An arginine on one of the target's strands stood out in this site, meeting two aspartates of the starting nanobody near a patch of phenylalanine, methionine and isoleucine side chains. The target was a DUF4878 domain-containing protein. All structures and binding effects described here were computed, not measured.

Target sequence: MKTLKSVALGVCLFLACTVAKANKISDDKSASPYFAINTYVDAVSRGKVADLESVIDKTAKFSMLRGKNLISFDKTEMVNFANENANTEQACTVTSSIVSTNTDVTVARVDMQYDGFVRSNYVTLTNTGSGWKITNVYSVFK

Starting nanobody (VHH): QVQLVETGGGLVQPGGSLRLSCTASGFTIKYADMTWYRQAPGKQRELVAVILPLGSGTNYTDSVRGRFTISRDNTKNMVYLQMNSLKPEDTAVYYCNVNDRSSWGQGTQVTVSS

Predicted complex (target, then binder):
Amino acid sequence: MKTLKSVALGVCLFLACTVAKANKISDDKSASPYFAINTYVDAVSRGKVADLESVIDKTAKFSMLRGKNLISFDKTEMVNFANENANTEQACTVTSSIVSTNTDVTVARVDMQYDGFVRSNYVTLTNTGSGWKITNVYSVFK
Amino acid sequence: QVQLVETGGGLVQPGGSLRLSCTASGFTIKYADMTWYRQAPGKQRELVAVILPLGSGTNYTDSVRGRFTISRDNTKNMVYLQMNSLKPEDTAVYYCNVNDRSSWGQGTQVTVSS
């Protein structure tokens, strides 16, 4: 955990909940994956959808397994679904953590704890030419 | 304890329509993925349709796309499957499911007679 990546994760994710208010001074939202992660969390848990489209790569897939079938939605479908649920605050507790990160790719786990189950979202972010974008989300229930 | 009750099955001629209902109890479906599966005799249970939490994000297996519509009523804790243009190959027991859990209802028989 003493690697630059691990320290940056712990500080940035914890501070992203408090630091989202304090770090508005940094104007380059695409320079780290944390803006995209926090935007995703705000969209899926609180219906705060204004920045969601900007953090999703055009080729992104949002996938889940049902039985042995892979079900996927593209960027347009997921942005439309999110917009239909704008301003809907869900009754869940959200926790986020970094599963793996390097200069090109970050995988975050976003757990949404509901009464009686958890939806775990594995969010893959890629450092594209346009900055850090969501390129895949894989969701499971626990 | 989650309980699922499927209703609305029956015997129908090819080209006909049926509307299936699934009532969930012991679980609030609002934040859950709801899924319809079907199982024909001698076959494995297969996916038919999924609807995402809260609203209307849907996906379908290719063989029913354009003919079947999944919907939900979160206030009644119910999910529906409108089945149009029914074919003999749609004959099966239909099951709903919550978050892909291992517990199942009795299902409802749909028979499309030639």
């Amino acid at each position: 955990m003493k690697t630059l990546k691990s320290v940056a994760l712990g500080v940035c994710l914890f501070l992203a909940c408090t630091v989202a208010k304090a770090n508005k001074i940094s104007d380059d939202k695409s320079a780290s994956p944390y803006f995209a992660i926090n935007t995703y969390v705000d969209a899926v848990s609180r219906g705060k959808v204004a920045d969601l489209e900007s953090v999703i790569d055009k080729t992104a897939k949002f996938s889940m397994l049902r039985g042995k079938n892979l079900i996927s939605f593209d960027k347009t479908e997921m942005v439309n679904f999110a917009n239909e649920n704008a301003n809907t605050e869900q009754a869940c507790t959200v926790t986020s953590s970094i599963v793996s990160t390097n200069t090109d790719v970050t995988v975050a786990r976003v757990d949404m704890q509901y009464d009686g189950f958890v939806r775990s979202n594995y969010v893959t972010l890629t450092n594209t030419g346009s900055g850090w974008k969501i390129t895949n989300v894989y969701s499971v229930f626990k | 304890q989650v309980q699922l009750v499927e209703t609305g099955g029956g015997l129908v001629q090819p080209g006909g329509s049926l509307r299936l209902s699934c009532t969930a109890s012991g679980f609030t479906i609002k934040y859950a993925d709801m899924t319809w599966y079907r199982q024909a005799p001698g076959k494995q249970r297969e996916l038919v349709a999924v609807i995402l939490p809260l609203g209307s994000g849907t996906n379908y297996t290719d063989s029913v796309r354009g003919r079947f519509t999944i919907s939900r009523d979160n206030t009644k804790n119910m999910v529906y499957l409108q089945m149009n243009s029914l074919k003999p190959e749609d004959t099966a027991v239909y099951y709903c499911n919550v978050n892909d859990r291992s517990s199942w209802g009795q299902g409802t028989q749909v028979t499309v007679s030639s």

Numbering is sequential along each chain, with no antibody scheme, and all substitutions were in the binder. The arginine, target Arg66, initially met binder Asp33 in CDR1 and Asp100 in CDR3, while CDR2 covered target Met64, Ile71, Phe73 and Phe81.

## Design 1: positions 52 and 59

The CDR2 pair p.Leu52Pro and p.Asn59Leu was computed to be strongly unfavorable against the start. Binder Leu52 had rested against target Met64, Phe73 and Phe81, and binder Asn59 against target Ile71 and Phe73. The variant could not be placed reliably. Proline may have distorted the loop, but its effect was not isolated.

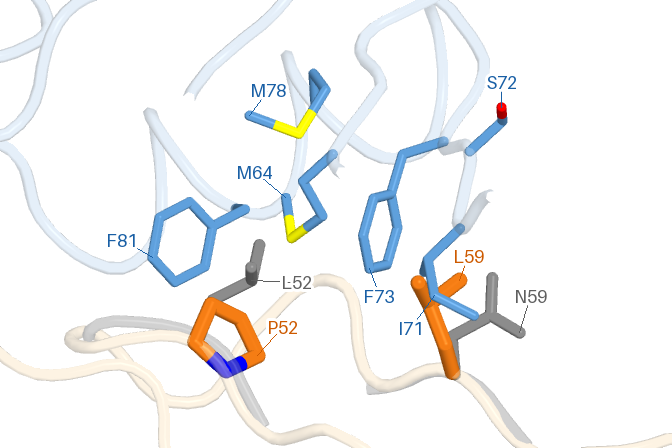
Substitutions p.Leu52Pro and p.Asn59Leu laid onto the earlier pose near target Met64, Ile71, Phe73 and Phe81, with old side chains gray, new ones orange and target residues blue. Dashes in these pictures mark polar contacts in a single prediction; only those that persist from model to model count as bonds in the text.

## Design 2: positions 27 and 57

Combining p.Phe27Val in CDR1 with p.Gly57Leu in CDR2 was computed to be favorable, and both were carried forward. Valine preserved the contact with target Phe117, which binder Tyr31 now also reached. Where glycine had only grazed target Phe81, leucine lay against both that ring and target Phe73. Covering these nonpolar faces plausibly helped, though either substitution could have contributed.

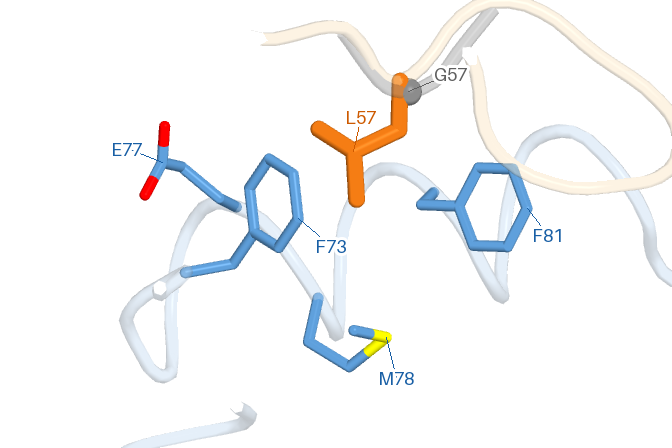
Substitution p.Gly57Leu with target Phe73, Glu77, Met78 and Phe81.

## Design 3: positions 31 and 99

Against design 2, p.Tyr31His in CDR1 with p.Asn99Asp in CDR3 was computed to be highly unfavorable. Binder Tyr31 had contacted target Gln90, Ala91, Tyr114 and Phe117 and hydrogen-bonded to the Ala91 backbone, while binder Asn99 had touched target Phe141. No dependable pose emerged, so a shorter ring and a charge beside phenylalanine remained only possible causes.

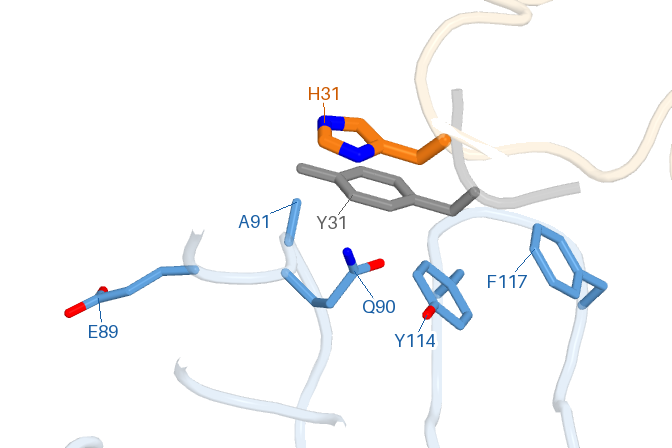
Substitution p.Tyr31His with target Gln90, Ala91, Tyr114 and Phe117.

## Design 4: positions 31 and 58

Together, p.Tyr31Phe and the CDR2 substitution p.Thr58Asp were computed to be markedly unfavorable. Phenylalanine kept target Gln90, Ala91 and Tyr114 but lost Phe117 and the hydrogen bond to Ala91. Binder position 58 hardly reached target Phe73 before or after. The missing hydroxyl offered the simplest explanation, although the added charge could also have mattered.

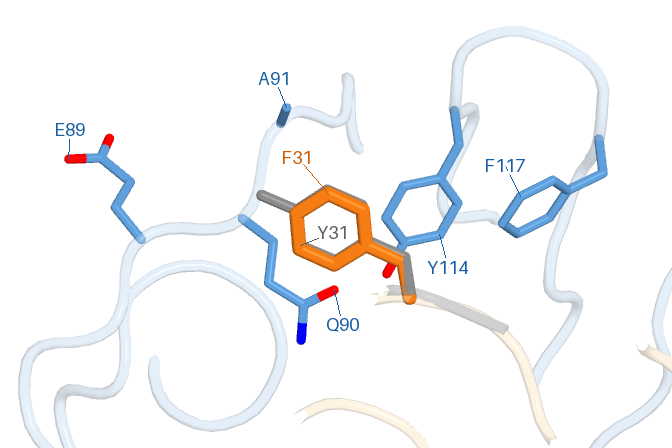
Substitution p.Tyr31Phe with target Gln90, Ala91, Tyr114 and Phe117.

## Design 5: positions 55 and 57

In CDR2, p.Gly55Ser with p.Leu57Ile was computed to be strongly unfavorable. Serine gained contact with target Phe81, but isoleucine merely brushed that ring and left target Phe73. Despite gains elsewhere, other contacts also disappeared, including the hydrogen bond from binder framework Tyr37 to the target Gly67 backbone. Branching closer to the backbone may have made isoleucine a poorer fit.

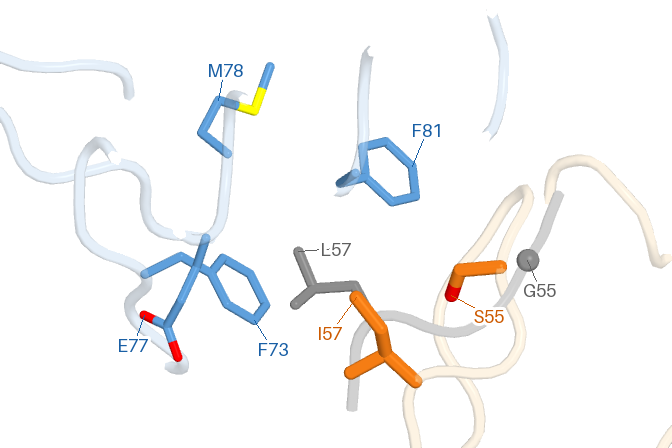
Substitutions p.Gly55Ser and p.Leu57Ile with target Phe73, Glu77, Met78 and Phe81.

## Design 6: positions 56 and 59

The CDR2 substitutions p.Ser56Gly and p.Asn59Trp were computed to be favorable, making this the best design so far. Glycine gave up serine's hydrogen bond to target Glu84, and binder Leu47 lost touch with target Ile71. Tryptophan met target Ile71 and Phe73, as asparagine had. Its broad ring probably covered them better, though glycine's flexibility may also have helped.

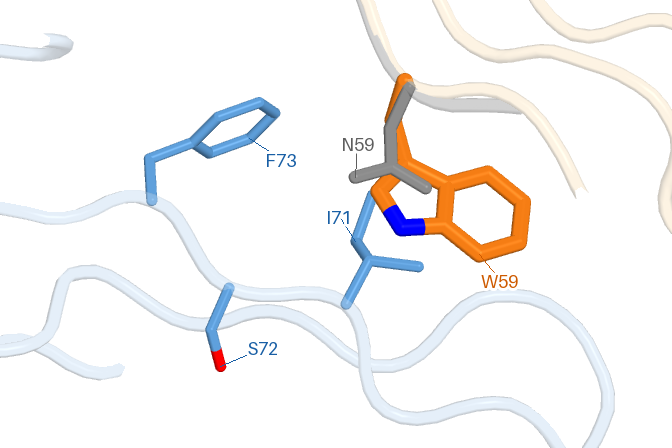
Substitution p.Asn59Trp with target Ile71, Ser72 and Phe73.

## Design 7: positions 33 and 55

Added to design 6, p.Asp33Asn and p.Gly55Leu were computed to be highly unfavorable. Asparagine stayed against target Arg66 and Phe141 but, being neutral, lost the salt bridge to Arg66. Binder Leu55 made a backbone hydrogen bond to target Asn85, while binder Val50 parted from target Ile71. The lost charge pairing seemed the likeliest cost.

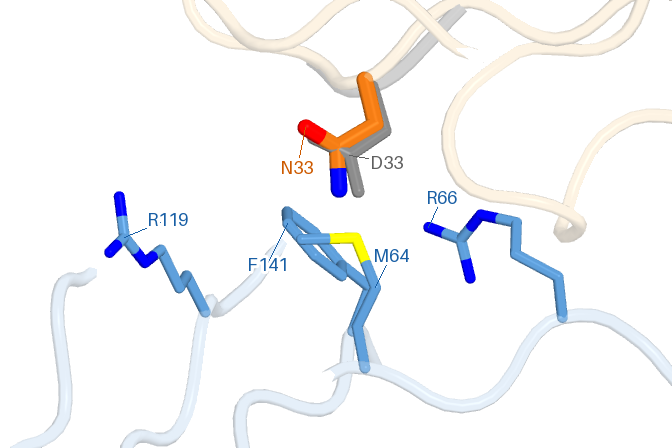
Substitution p.Asp33Asn with target Met64, Arg66, Arg119 and Phe141.

## Design 8: positions 33 and 99

For p.Asp33Tyr with p.Asn99Ile, the computed effect was very unfavorable. Both original residues had touched target Phe141, and the aspartate had paired with target Arg66. Without a trustworthy pose, the new contacts were unknown. A bulky, neutral ring may have been poorly suited to this positively charged spot.

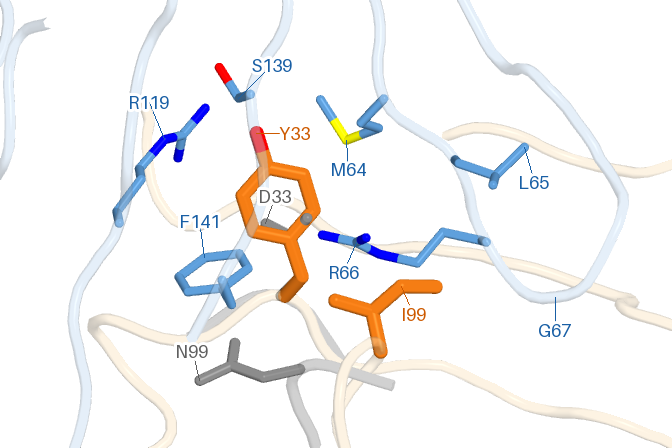
Substitutions p.Asp33Tyr and p.Asn99Ile laid onto the earlier pose near target Met64, Arg66, Arg119 and Phe141.

## Design 9: positions 31 and 54

Pairing p.Tyr31Leu with p.Leu54Tyr in CDR2 was computed to be unfavorable. Binder Leu31 retained only target Tyr114, losing Gln90, Ala91 and the hydrogen bond. Binder Tyr54 kept target Asn85 and Thr88 and added Gln90. That gain apparently did not make up for the ring and hydroxyl removed from CDR1.

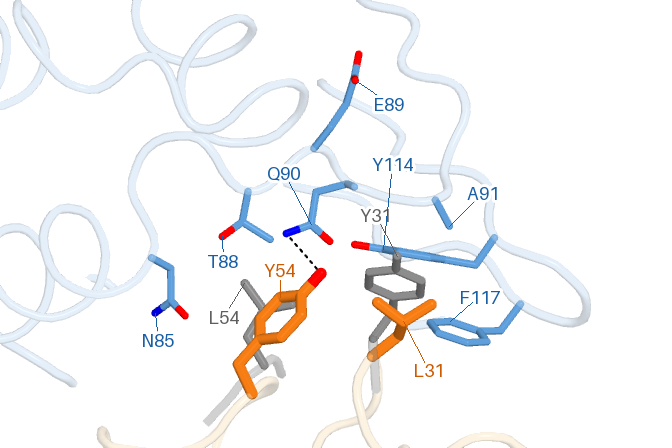
Substitutions p.Tyr31Leu and p.Leu54Tyr with target Asn85, Thr88, Gln90, Ala91 and Tyr114.

## Design 10: positions 28 and 52

The combination of p.Thr28Asp in CDR1 and p.Leu52Phe was computed to be roughly neutral, so design 6 stood. Binder position 28 remained at the fringe of target Phe117. The new phenylalanine kept target Met64 and Phe81 and exchanged Phe73 for Met78 and Arg119. With neighboring contacts shifting too, gains and losses may have balanced.

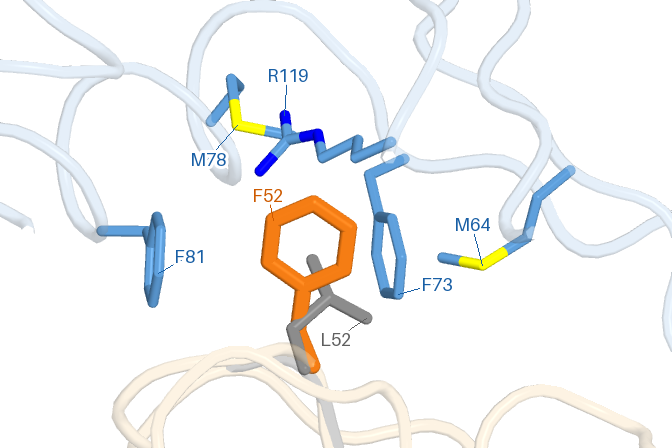
Substitution p.Leu52Phe with target Met64, Phe73, Met78, Phe81 and Arg119.

## Design 11: positions 27 and 55

Introducing p.Val27Ile and p.Gly55Arg was computed to be favorable, and both joined the best design so far. Isoleucine still met target Phe117. Arginine hydrogen-bonded to target Asn85 through the backbone, so the contacts showed no role for its charge. Binder Leu57 also gained target Glu77, and binder Asn99 gained target Phe117, suggesting that the loops had settled more closely.

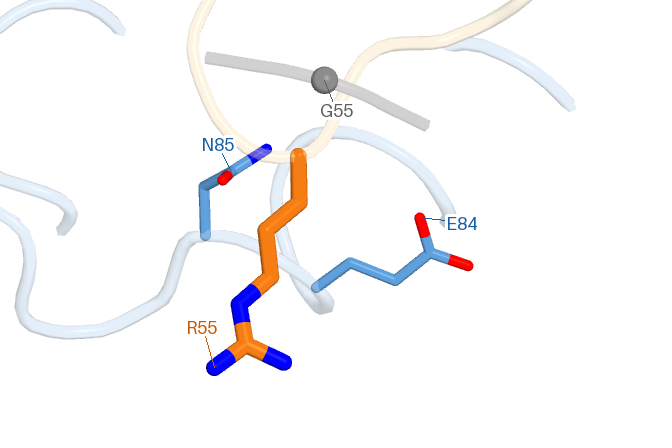
Substitution p.Gly55Arg with target Glu84 and Asn85.

## Design 12: positions 54 and 57

Relative to design 11, p.Leu54Lys with p.Leu57Phe was computed to be strongly unfavorable. Lysine traded target Thr88 and Gln90 for Phe81, while the new phenylalanine kept target Phe73 but lost Glu77 and Phe81. Binder Arg55 lost its hydrogen bond, and binder Trp59 left target Phe73. The pair appeared to disturb much of CDR2's fit.

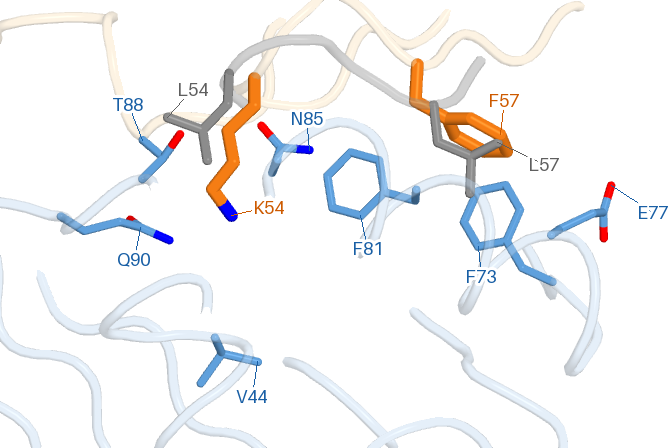
Substitutions p.Leu54Lys and p.Leu57Phe with target Phe73, Glu77, Phe81, Asn85, Thr88 and Gln90.

## Design 13: positions 55 and 57

The reversion p.Arg55Gly, together with p.Leu57His, was computed to be unfavorable. Glycine kept the backbone hydrogen bond to target Asn85. Histidine retained target Phe73, Glu77 and Phe81 and added a hydrogen bond to Glu77. These contacts did not explain the decline, although burying a polar ring may have carried a cost.

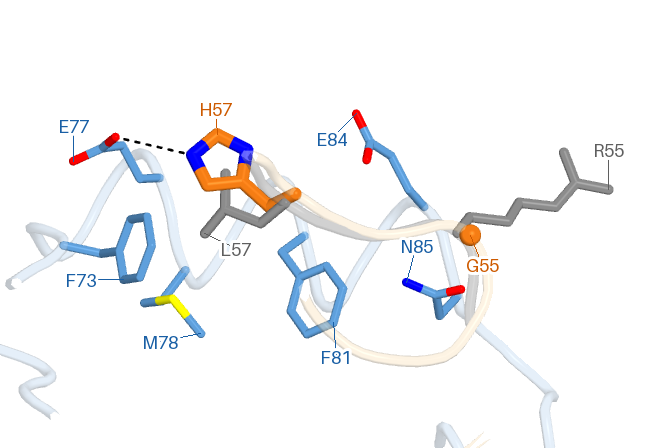
Substitutions p.Arg55Gly and p.Leu57His with target Phe73, Glu77, Phe81 and Asn85.

## Design 14: positions 57 and 99

With p.Leu57Phe and p.Asn99Gln, the result was computed to be very unfavorable. Both positions kept their partners, and glutamine added a hydrogen bond to target Arg66. However, binder Asp33 lost its salt bridge to target Arg119, and binder Trp59 again left target Phe73. That loss occurred in both designs carrying binder Phe57, hinting that its ring crowded the tryptophan.

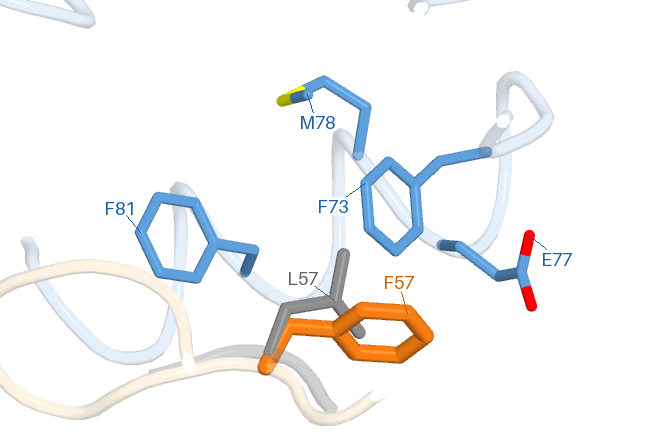
Substitution p.Leu57Phe with target Phe73, Glu77, Met78 and Phe81.

## Design 15: positions 33 and 100

Jointly, p.Asp33Gln and p.Asp100Glu were computed to be highly unfavorable. Glutamine touched target Met64 and hydrogen-bonded to target Arg66, but the salt bridges from that position to target Arg66 and Arg119 were gone. Binder Glu100 kept the hydrogen bond to the target Gly67 backbone and formed its own salt bridge with target Arg66. This new pairing apparently could not replace the original ones.

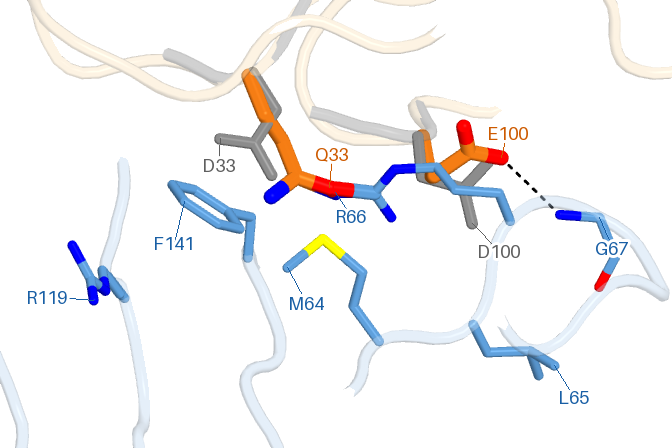
Substitutions p.Asp33Gln and p.Asp100Glu with target Met64, Arg66, Gly67, Arg119 and Phe141.

## The resulting nanobody

Design 11 was the best overall, computed to be far more favorable than the start, with a confidently predicted interface. Its net substitutions were p.Phe27Ile, p.Gly55Arg, p.Ser56Gly, p.Gly57Leu and p.Asn59Trp.

Final sequence: QVQLVETGGGLVQPGGSLRLSCTASGITIKYADMTWYRQAPGKQRELVAVILPLRGLTWYTDSVRGRFTISRDNTKNMVYLQMNSLKPEDTAVYYCNVNDRSSWGQGTQVTVSS

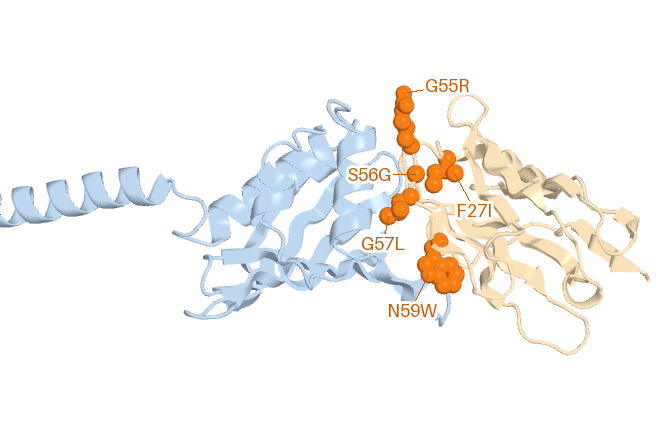
The whole final complex, with the target pale blue, the binder pale orange and side chains that differ from the start as orange spheres.

## What the predictions favored

Every substitution came with a partner, so preferences at single positions remained inferences. On the polar side, the predictions favored binder Asp33 facing target Arg66 and Arg119, and binder Tyr31 reaching the target Ala91 backbone. Every design replacing either fared worse, as did those replacing binder Asn99 beside target Phe141. Binder Tyr37 and Asp100 supplied hydrogen bonds to the target Gly67 backbone.

Over the target's hydrophobic patch, the predictions favored binder Leu57 and Trp59, with leucine or possibly phenylalanine at position 52. The best design also placed binder Ile27 against target Phe117, and binder Leu54 and Arg55 beside target Asn85. The binder changes to avoid, on this evidence, were removing the charge at 33 or the tyrosine at 31, proline at 52, lysine at 54, and isoleucine, phenylalanine or histidine in place of leucine at 57.